A phenylalanine on a loop of 6,7-dimethyl-8-ribityllumazine synthase from Chloroflexota is the landmark of this target site, and a short helical stretch carrying both charges lies beside it. An 89-residue minibinder meets the site with its first and fourth helices. All structures and binding effects described here are computed, not measured.

Target sequence: MANEIIGNLDGQNLRIGVIVSQFNETITARLLKGAREAADSHGIKEENITIVFVPGSFELPAAASKMLETSNWDAVVALGCVIRGETPHFDLVASESARGISEVSRKFGKPVIFGVLTTNNMDQALARSGGFAGNKGFDSMSTAIKMVGVFDGIEKFTNINGAAE

Starting binder: SPPSLEELEAASKLYFERGRAYRASPNPDPAEVAEEHSRLLESVGMNDSARRLREVVRNGGDVEEVFEYLTEAADELDEKVEAEREARQ

Predicted complex (target, then binder):
Amino acid sequence: MANEIIGNLDGQNLRIGVIVSQFNETITARLLKGAREAADSHGIKEENITIVFVPGSFELPAAASKMLETSNWDAVVALGCVIRGETPHFDLVASESARGISEVSRKFGKPVIFGVLTTNNMDQALARSGGFAGNKGFDSMSTAIKMVGVFDGIEKFTNINGAAE
Amino acid sequence: SPPSLEELEAASKLYFERGRAYRASPNPDPAEVAEEHSRLLESVGMNDSARRLREVVRNGGDVEEVFEYLTEAADELDEKVEAEREARQ
Repeated sequence: MANEIIGNLDGQNLRIGVIVSQFNETITARLLKGAREAADSHGIKEENITIVFVPGSFELPAAASKMLETSNWDAVVALGCVIRGETPHFDLVASESARGISEVSRKFGKPVIFGVLTTNNMDQALARSGGFAGNKGFDSMSTAIKMVGVFDGIEKFTNINGAAE
Repeated sequence: SPPSLEELEAASKLYFERGRAYRASPNPDPAEVAEEHSRLLESVGMNDSARRLREVVRNGGDVEEVFEYLTEAADELDEKVEAEREARQ
């Protein structure tokens, strides 16, 4: 039987940073609402959540890096919305924000969740920010909680097996 | 005959508007949701998607299962609209 390490949704005692892009704020406010609902339903205390607002999705990686440099966060959730046709740089913003978030997560060894909607139109963004297609903000916070558990499980497994060798 | 870009965009707008309205309702009827959206899909030639959506209800699917398929069909419809826009460029 293989060893299995599976994250859980226990948010008690977690300190979570949430970074919210102000570009397309009608959508990102809905994402933040979903993220806060997920945090509440999984037991994250409100005093353990810090919300940081940035101008756009391109700024999400730098803010995440700054948060992780200056305090001991368990995870960071980056929320944004980039809609094709609203900026001539759609592909650049979408790809560089995702790459930057991935790099920060690896650099600090902490979950940094890319909760950015990249859609072809506003209707898709509305549907996925508390519409009929769910809420990416809710899902992103849930992922952050699960990944803290995955990282903790990997470290505990390695420490136990490393001691035996 | 294939739908025009105007027909695709009009159907897409209604598809999302109706989906949002039903999701906001306190107790949406899955048969009503599926039928209204199936008609929109048919109006733009997405007949296989419309048939599958009606099948969700015929097979006893609840409203959440209907919304799950609405999401899949919405992605397909969005791709169809985008492809037509690019062809007109």

Each round makes replacements in the reference, the best binder so far.

Round 1 changes arginine 23 to valine and aspartate 75 to glutamate. Arg23 rests against target Phe132, while Asp75 bonds to target Gln124 and Arg128. Following these replacements, predicted binding is reduced. No reliable complex is modelled, and either change could be responsible.

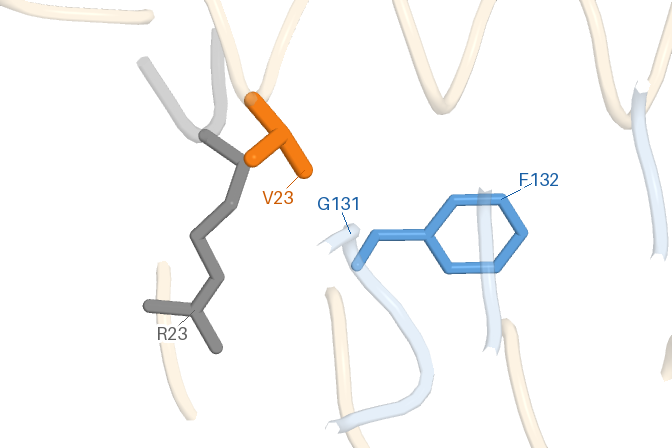
Arginine 23 to valine near target Gly131 and Phe132, with the old side chain gray, the new one orange and target residues blue. The close-ups each come from a single predicted structure, whose polar contacts are dashed; some don't hold up in repeat predictions, and the text doesn't count them.

Round 2 changes glycine 19 to methionine, arginine 20 to tryptophan and leucine 70 to threonine. Gly19 grazes target Phe132, Leu70 presses against it, and Arg20 forms a salt bridge with target Asp123. Compared with the reference, the combination produces looser predicted binding. Its placement is uncertain, but added bulk may crowd the target loop.

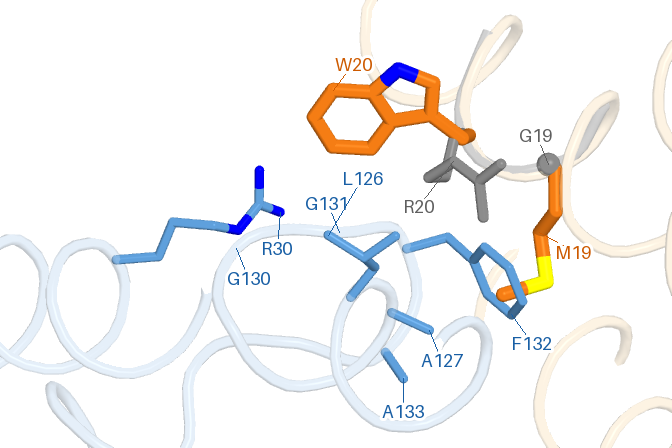
Arginine 20 to tryptophan and glycine 19 to methionine, overlaid on the earlier pose near target Leu126 and Phe132.

Round 3 changes phenylalanine 16 to lysine and aspartate 75 to leucine. Phe16 covers target Asp123, Gln124, Ala127 and Phe132, and Asp75 pairs with target Arg128. For predicted binding, the pair is detrimental. No dependable pose emerges, plausibly because a broad ring contact and a salt bridge disappear together.

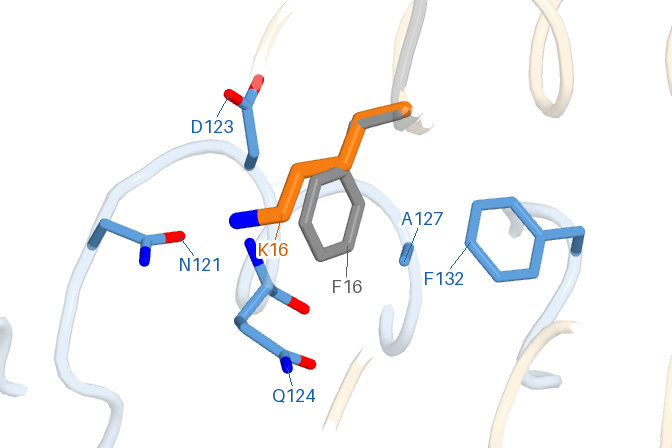
Phenylalanine 16 to lysine, overlaid on the earlier pose near target Gln124, Ala127 and Phe132.

Round 4 changes phenylalanine 16 to tyrosine and arginine 23 to tyrosine, both at positions touching target Phe132. For this variant, predicted affinity rises, and it becomes the reference. Tyr16 keeps the old packing and adds a hydrogen bond to target Arg128, while Tyr23 spreads over target Gly131 and Phe132. Binder Asp78 also engages target Gln124 and Arg128. A flat ring at 23 may suit the exposed backbone at glycine, although neither replacement is tested alone.

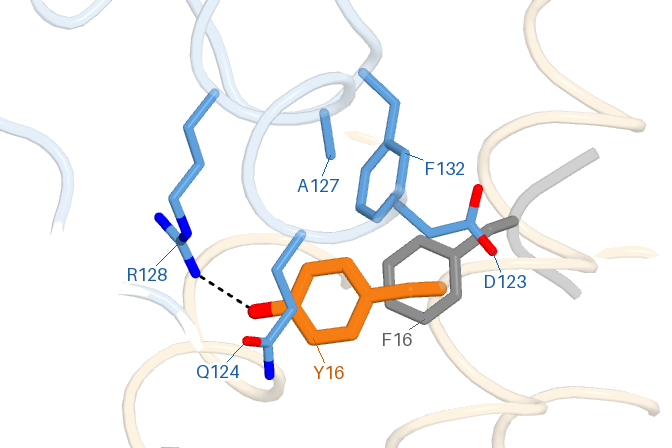
Phenylalanine 16 to tyrosine beside target Gln124, Arg128 and Phe132.

Round 5 changes tyrosine 23 to isoleucine and glutamine 89 to glutamate. Tyr23 covers target Gly131 and Phe132, whereas Gln89 has no lasting contact. The models suggest that the binder probably holds the target less tightly. Ile23 reaches only Phe132, and Glu89 approaches target Asp91, so lost coverage and charge repulsion may both contribute.

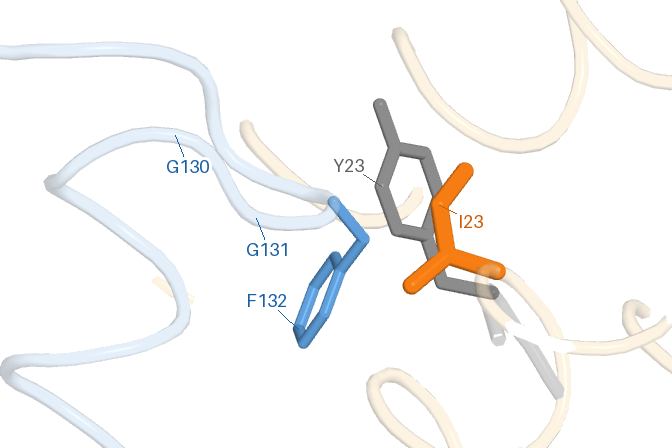
Tyrosine 23 to isoleucine beside target Gly131 and Phe132.

Round 6 changes leucine 70 to glycine, where the leucine lies against target Phe132. With this replacement, modelled association seems to deteriorate sharply. No credible complex remains. Glycine likely removes a hydrophobic wall beside the target ring and may also loosen the fourth helix.

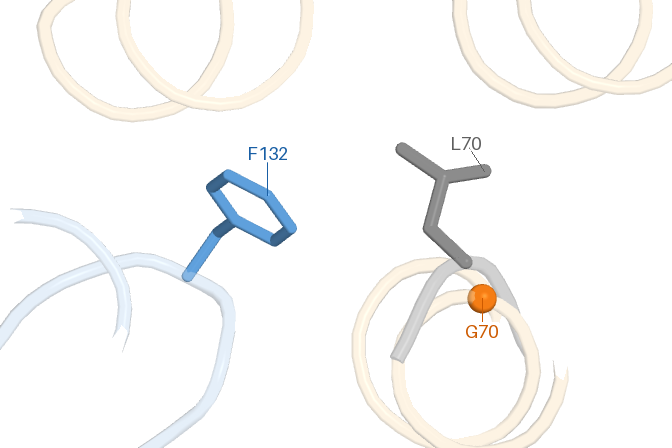
Leucine 70 to glycine beside target Phe132.

Round 7 changes threonine 71 to tryptophan and valine 81 to histidine. Thr71 hydrogen-bonds to the backbone of target Phe132 and touches target Ala133, while Val81 skims target Asn120. Following these replacements, predicted binding is greatly reduced. The pose is unresolved, though tryptophan may be too large to sit so near the loop.

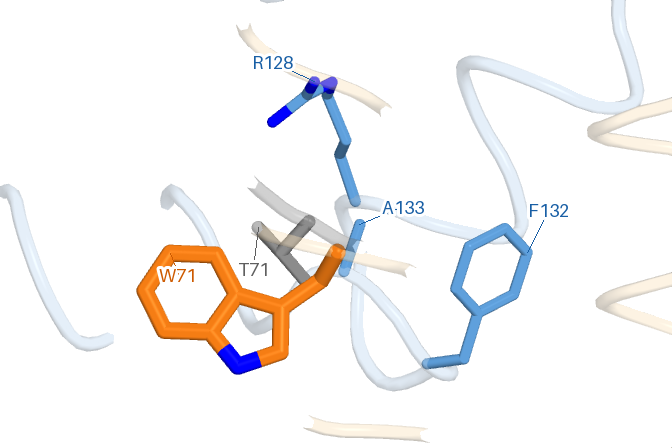
Threonine 71 to tryptophan near target Arg128, Phe132 and Ala133.

Round 8 changes arginine 20 to alanine, tyrosine 23 to phenylalanine and arginine 85 to glutamate. On the target, Arg20 contacts Asp123 and Leu126, Tyr23 covers Gly131 and Phe132, and Arg85 bonds to Asn120 near the like-charged Arg84. The set produces roughly equivalent predicted binding, and the reference is kept. Phe23 preserves the ring contacts, suggesting that the hydroxyl is dispensable. Ala20 gives up the salt bridge to Asp123 while Glu85 gains one to Arg84, so the effects may cancel.

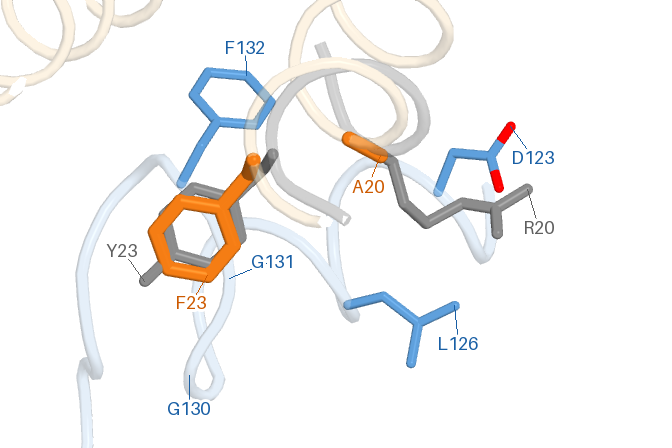
Tyrosine 23 to phenylalanine and arginine 20 to alanine near target Asp123, Gly131 and Phe132.

Round 9 changes tyrosine 16 to phenylalanine and tyrosine 23 to lysine. Both tyrosines touch target Phe132, and Tyr16 also bonds to target Arg128. For predicted binding, the pair is strongly detrimental. The binder cannot be placed reliably. Since Phe16 is compatible with the starting complex, losing the ring at 23 is the likelier cause.

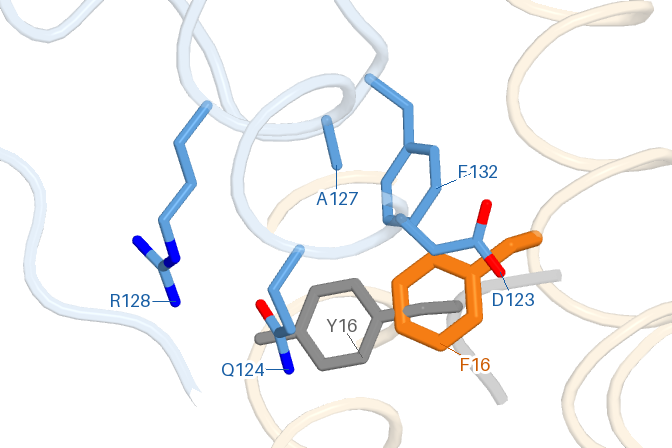
Tyrosine 16 to phenylalanine near target Arg128 and Phe132.

Round 10 changes arginine 20 to aspartate, where the arginine pairs with target Asp123 and leans on target Leu126. For this variant, computed affinity rises, making it the reference. Asp20 hydrogen-bonds to the backbone of target Ala127 and Phe132, and binder Lys13 takes over the salt bridge to Asp123. A short side chain gripping backbone probably fixes the loop better than a long, mobile one.

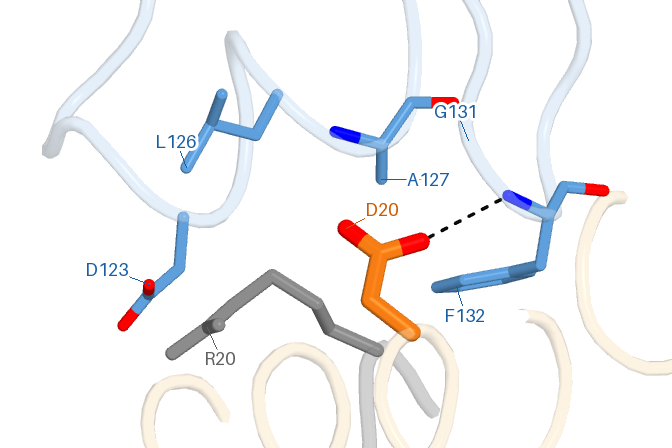
Arginine 20 to aspartate near target Asp123, Ala127 and Phe132.

Round 11 changes alanine 74 to glutamate, at a position just brushing target Arg128. Judging by the prediction, this probably leaves the binder binding far less tightly. No trustworthy pose results despite the nearby opposite charge, perhaps because the space is too confined for a carboxylate.

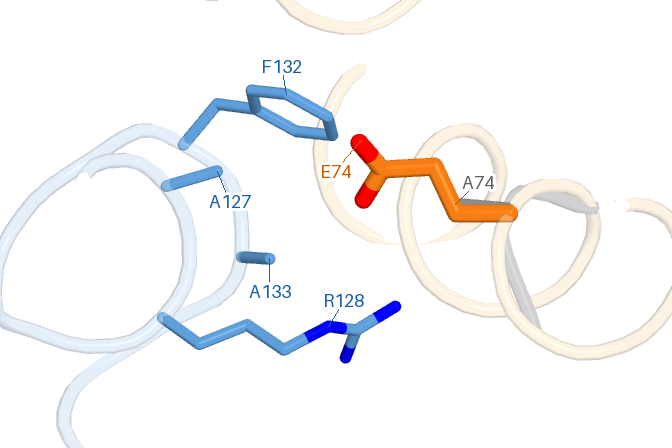
Alanine 74 to glutamate, overlaid on the earlier pose near target Arg128 and Phe132.

Round 12 changes glycine 19 to alanine, aspartate 20 to tyrosine and leucine 70 to arginine. All three original residues meet target Phe132, Gly19 only faintly. With these replacements, modelled association seems to deteriorate severely. The geometry is undetermined, but lost backbone bonds and a charge in place of leucine are plausible causes.

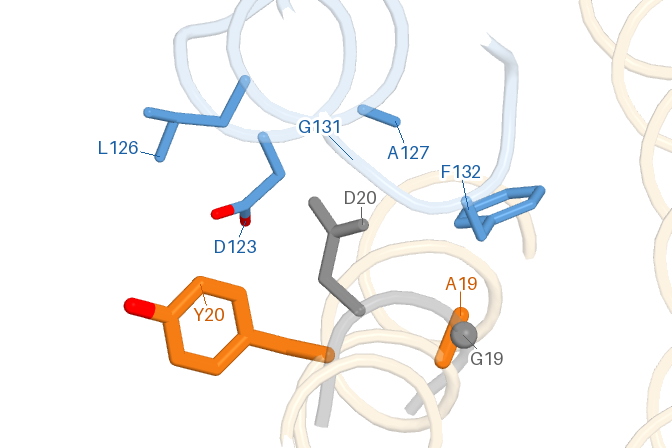
Aspartate 20 to tyrosine and glycine 19 to alanine, overlaid on the earlier pose near target Ala127 and Phe132.

Round 13 changes aspartate 20 to tryptophan and arginine 85 to tyrosine. Asp20 holds the target backbone, and Arg85 contacts target Arg84 and Asn120. Following these replacements, predicted binding is much reduced. No convincing complex forms, possibly because a bulky indole cannot reproduce the aspartate's hydrogen bonds.

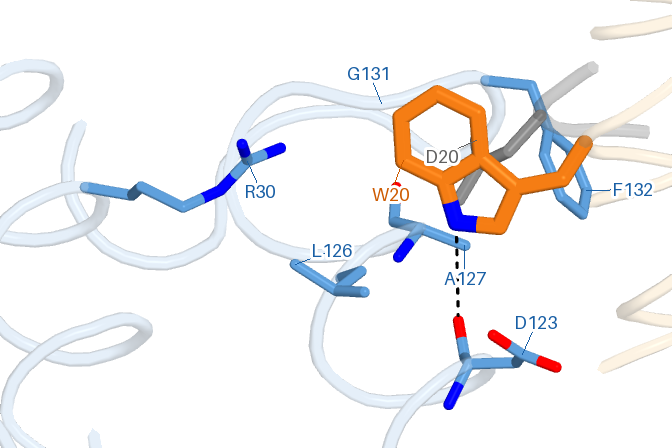
Aspartate 20 to tryptophan near target Leu126, Ala127 and Phe132.

Round 14 changes glycine 19 to methionine and leucine 70 to phenylalanine, both bordering target Phe132. Compared with the reference, the pair produces far looser predicted binding. The pose is unreliable, but the larger side chains may fill space that the target ring needs.

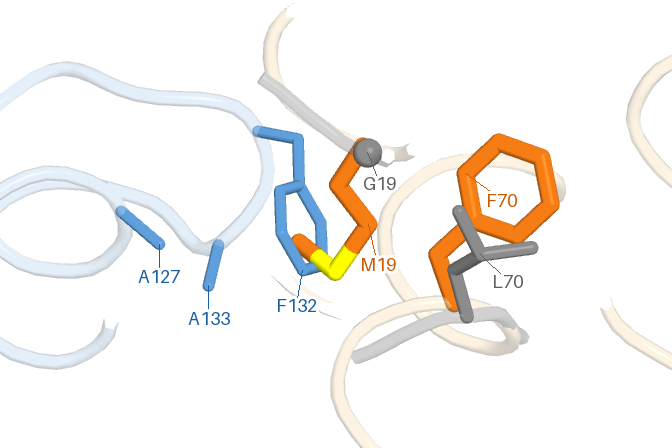
Leucine 70 to phenylalanine and glycine 19 to methionine, overlaid on the earlier pose around target Phe132.

Round 15 changes tyrosine 16 to histidine and alanine 74 to aspartate. Tyr16 spans the target helix and Phe132 and bonds to target Arg128, which Ala74 scarcely reaches. For predicted binding, the pair is highly detrimental. Asp74 touches Phe132 and gains a salt bridge to Arg128, but binder Asp78 loses its own. His16 no longer bonds to Arg128, and both it and binder Asp20 lose target Ala127. The new charge pair apparently cannot offset this disruption.

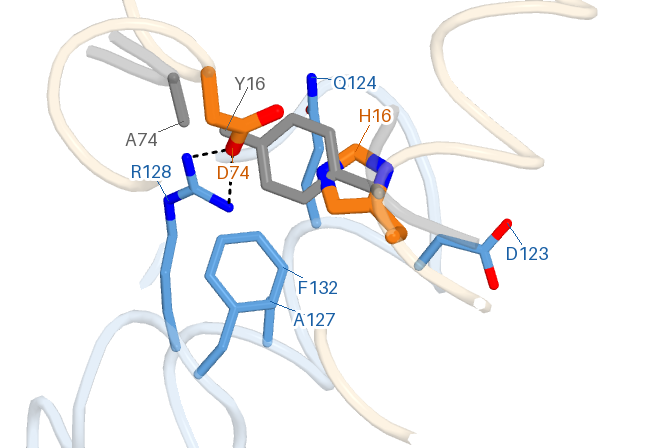
Tyrosine 16 to histidine and alanine 74 to aspartate near target Ala127, Arg128 and Phe132.

Round 16 changes tyrosine 16 to phenylalanine, glutamate 17 to glutamine and glutamate 82 to aspartate. Tyr16 bonds to target Arg128, Glu17 sits against the like-charged target Asp123, and Glu82 pairs with target Arg84. For this variant, predicted affinity rises, and all three replacements are carried forward. Phe16 retains its packing without the hydrogen bond, Gln17 only grazes Asp123, and Asp82 bonds to target Asn120. Binder Ser12 and Lys13 engage target Asn121, the lysine giving up its salt bridge. Relieved repulsion and new polar contacts may both help, but their shares cannot be separated.

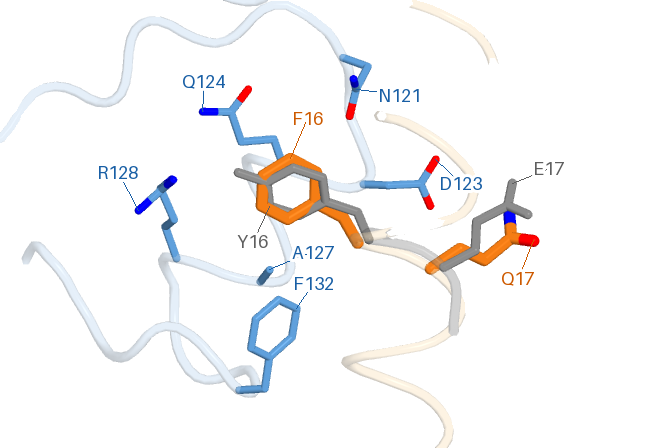
Tyrosine 16 to phenylalanine and glutamate 17 to glutamine near target Asn121, Asp123 and Arg128.

Round 17 changes phenylalanine 16 to aspartate, tyrosine 23 to phenylalanine and leucine 70 to aspartate, all at positions enclosing target Phe132. The binder is predicted to hold the target much less tightly. It finds no settled pose. Because Phe23 keeps its contacts in round 8, the two charges in a hydrophobic lining are the likelier cause.

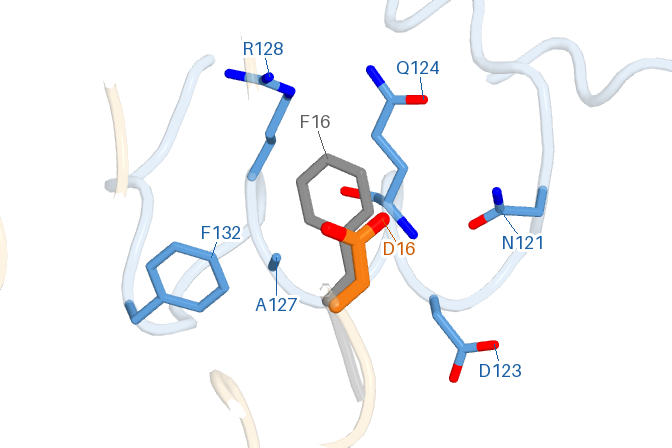
Phenylalanine 16 to aspartate, overlaid on the earlier pose near target Asp123, Ala127 and Phe132.

The best design overall comes from round 16 and is predicted to bind far better than the start. It differs by Gln17, Asp20, Tyr23 and Asp82, position 16 having returned to phenylalanine.

Final binder: SPPSLEELEAASKLYFQRGDAYYASPNPDPAEVAEEHSRLLESVGMNDSARRLREVVRNGGDVEEVFEYLTEAADELDEKVDAEREARQ

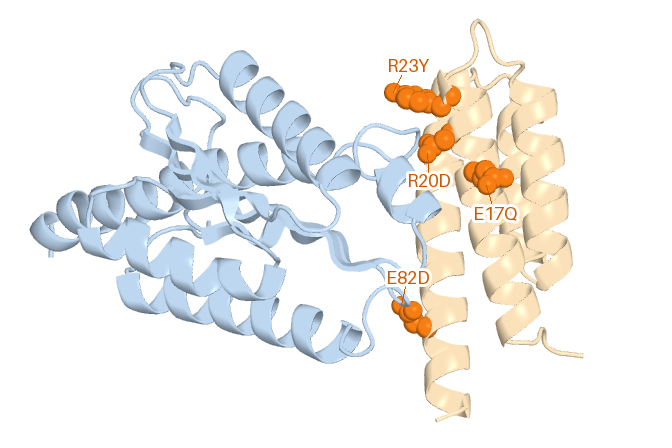
The final complex, with the target pale blue, the binder pale orange and side chains that differ from the start as orange spheres.

The predictions favor a hydrophobic pocket around target Phe132, lined by binder Tyr15, Phe16, Tyr23, Phe67 and Leu70. Position 16 suits phenylalanine or tyrosine, position 23 an aromatic ring, and position 70 leucine, while aspartate at 20 grips the target backbone. At the rim, the favored binder pairs Asp75 with target Arg128, offers Asp78, Asp82 and Arg85 as hydrogen-bond partners for target Asn120, and keeps position 17 neutral beside target Asp123. The models argue against removing the side chain at 70 or placing an acid at 74. Less directly, through combined replacements, they also disfavor charge at 16 or 70 and large hydrophobic side chains at 19, 20 or 71.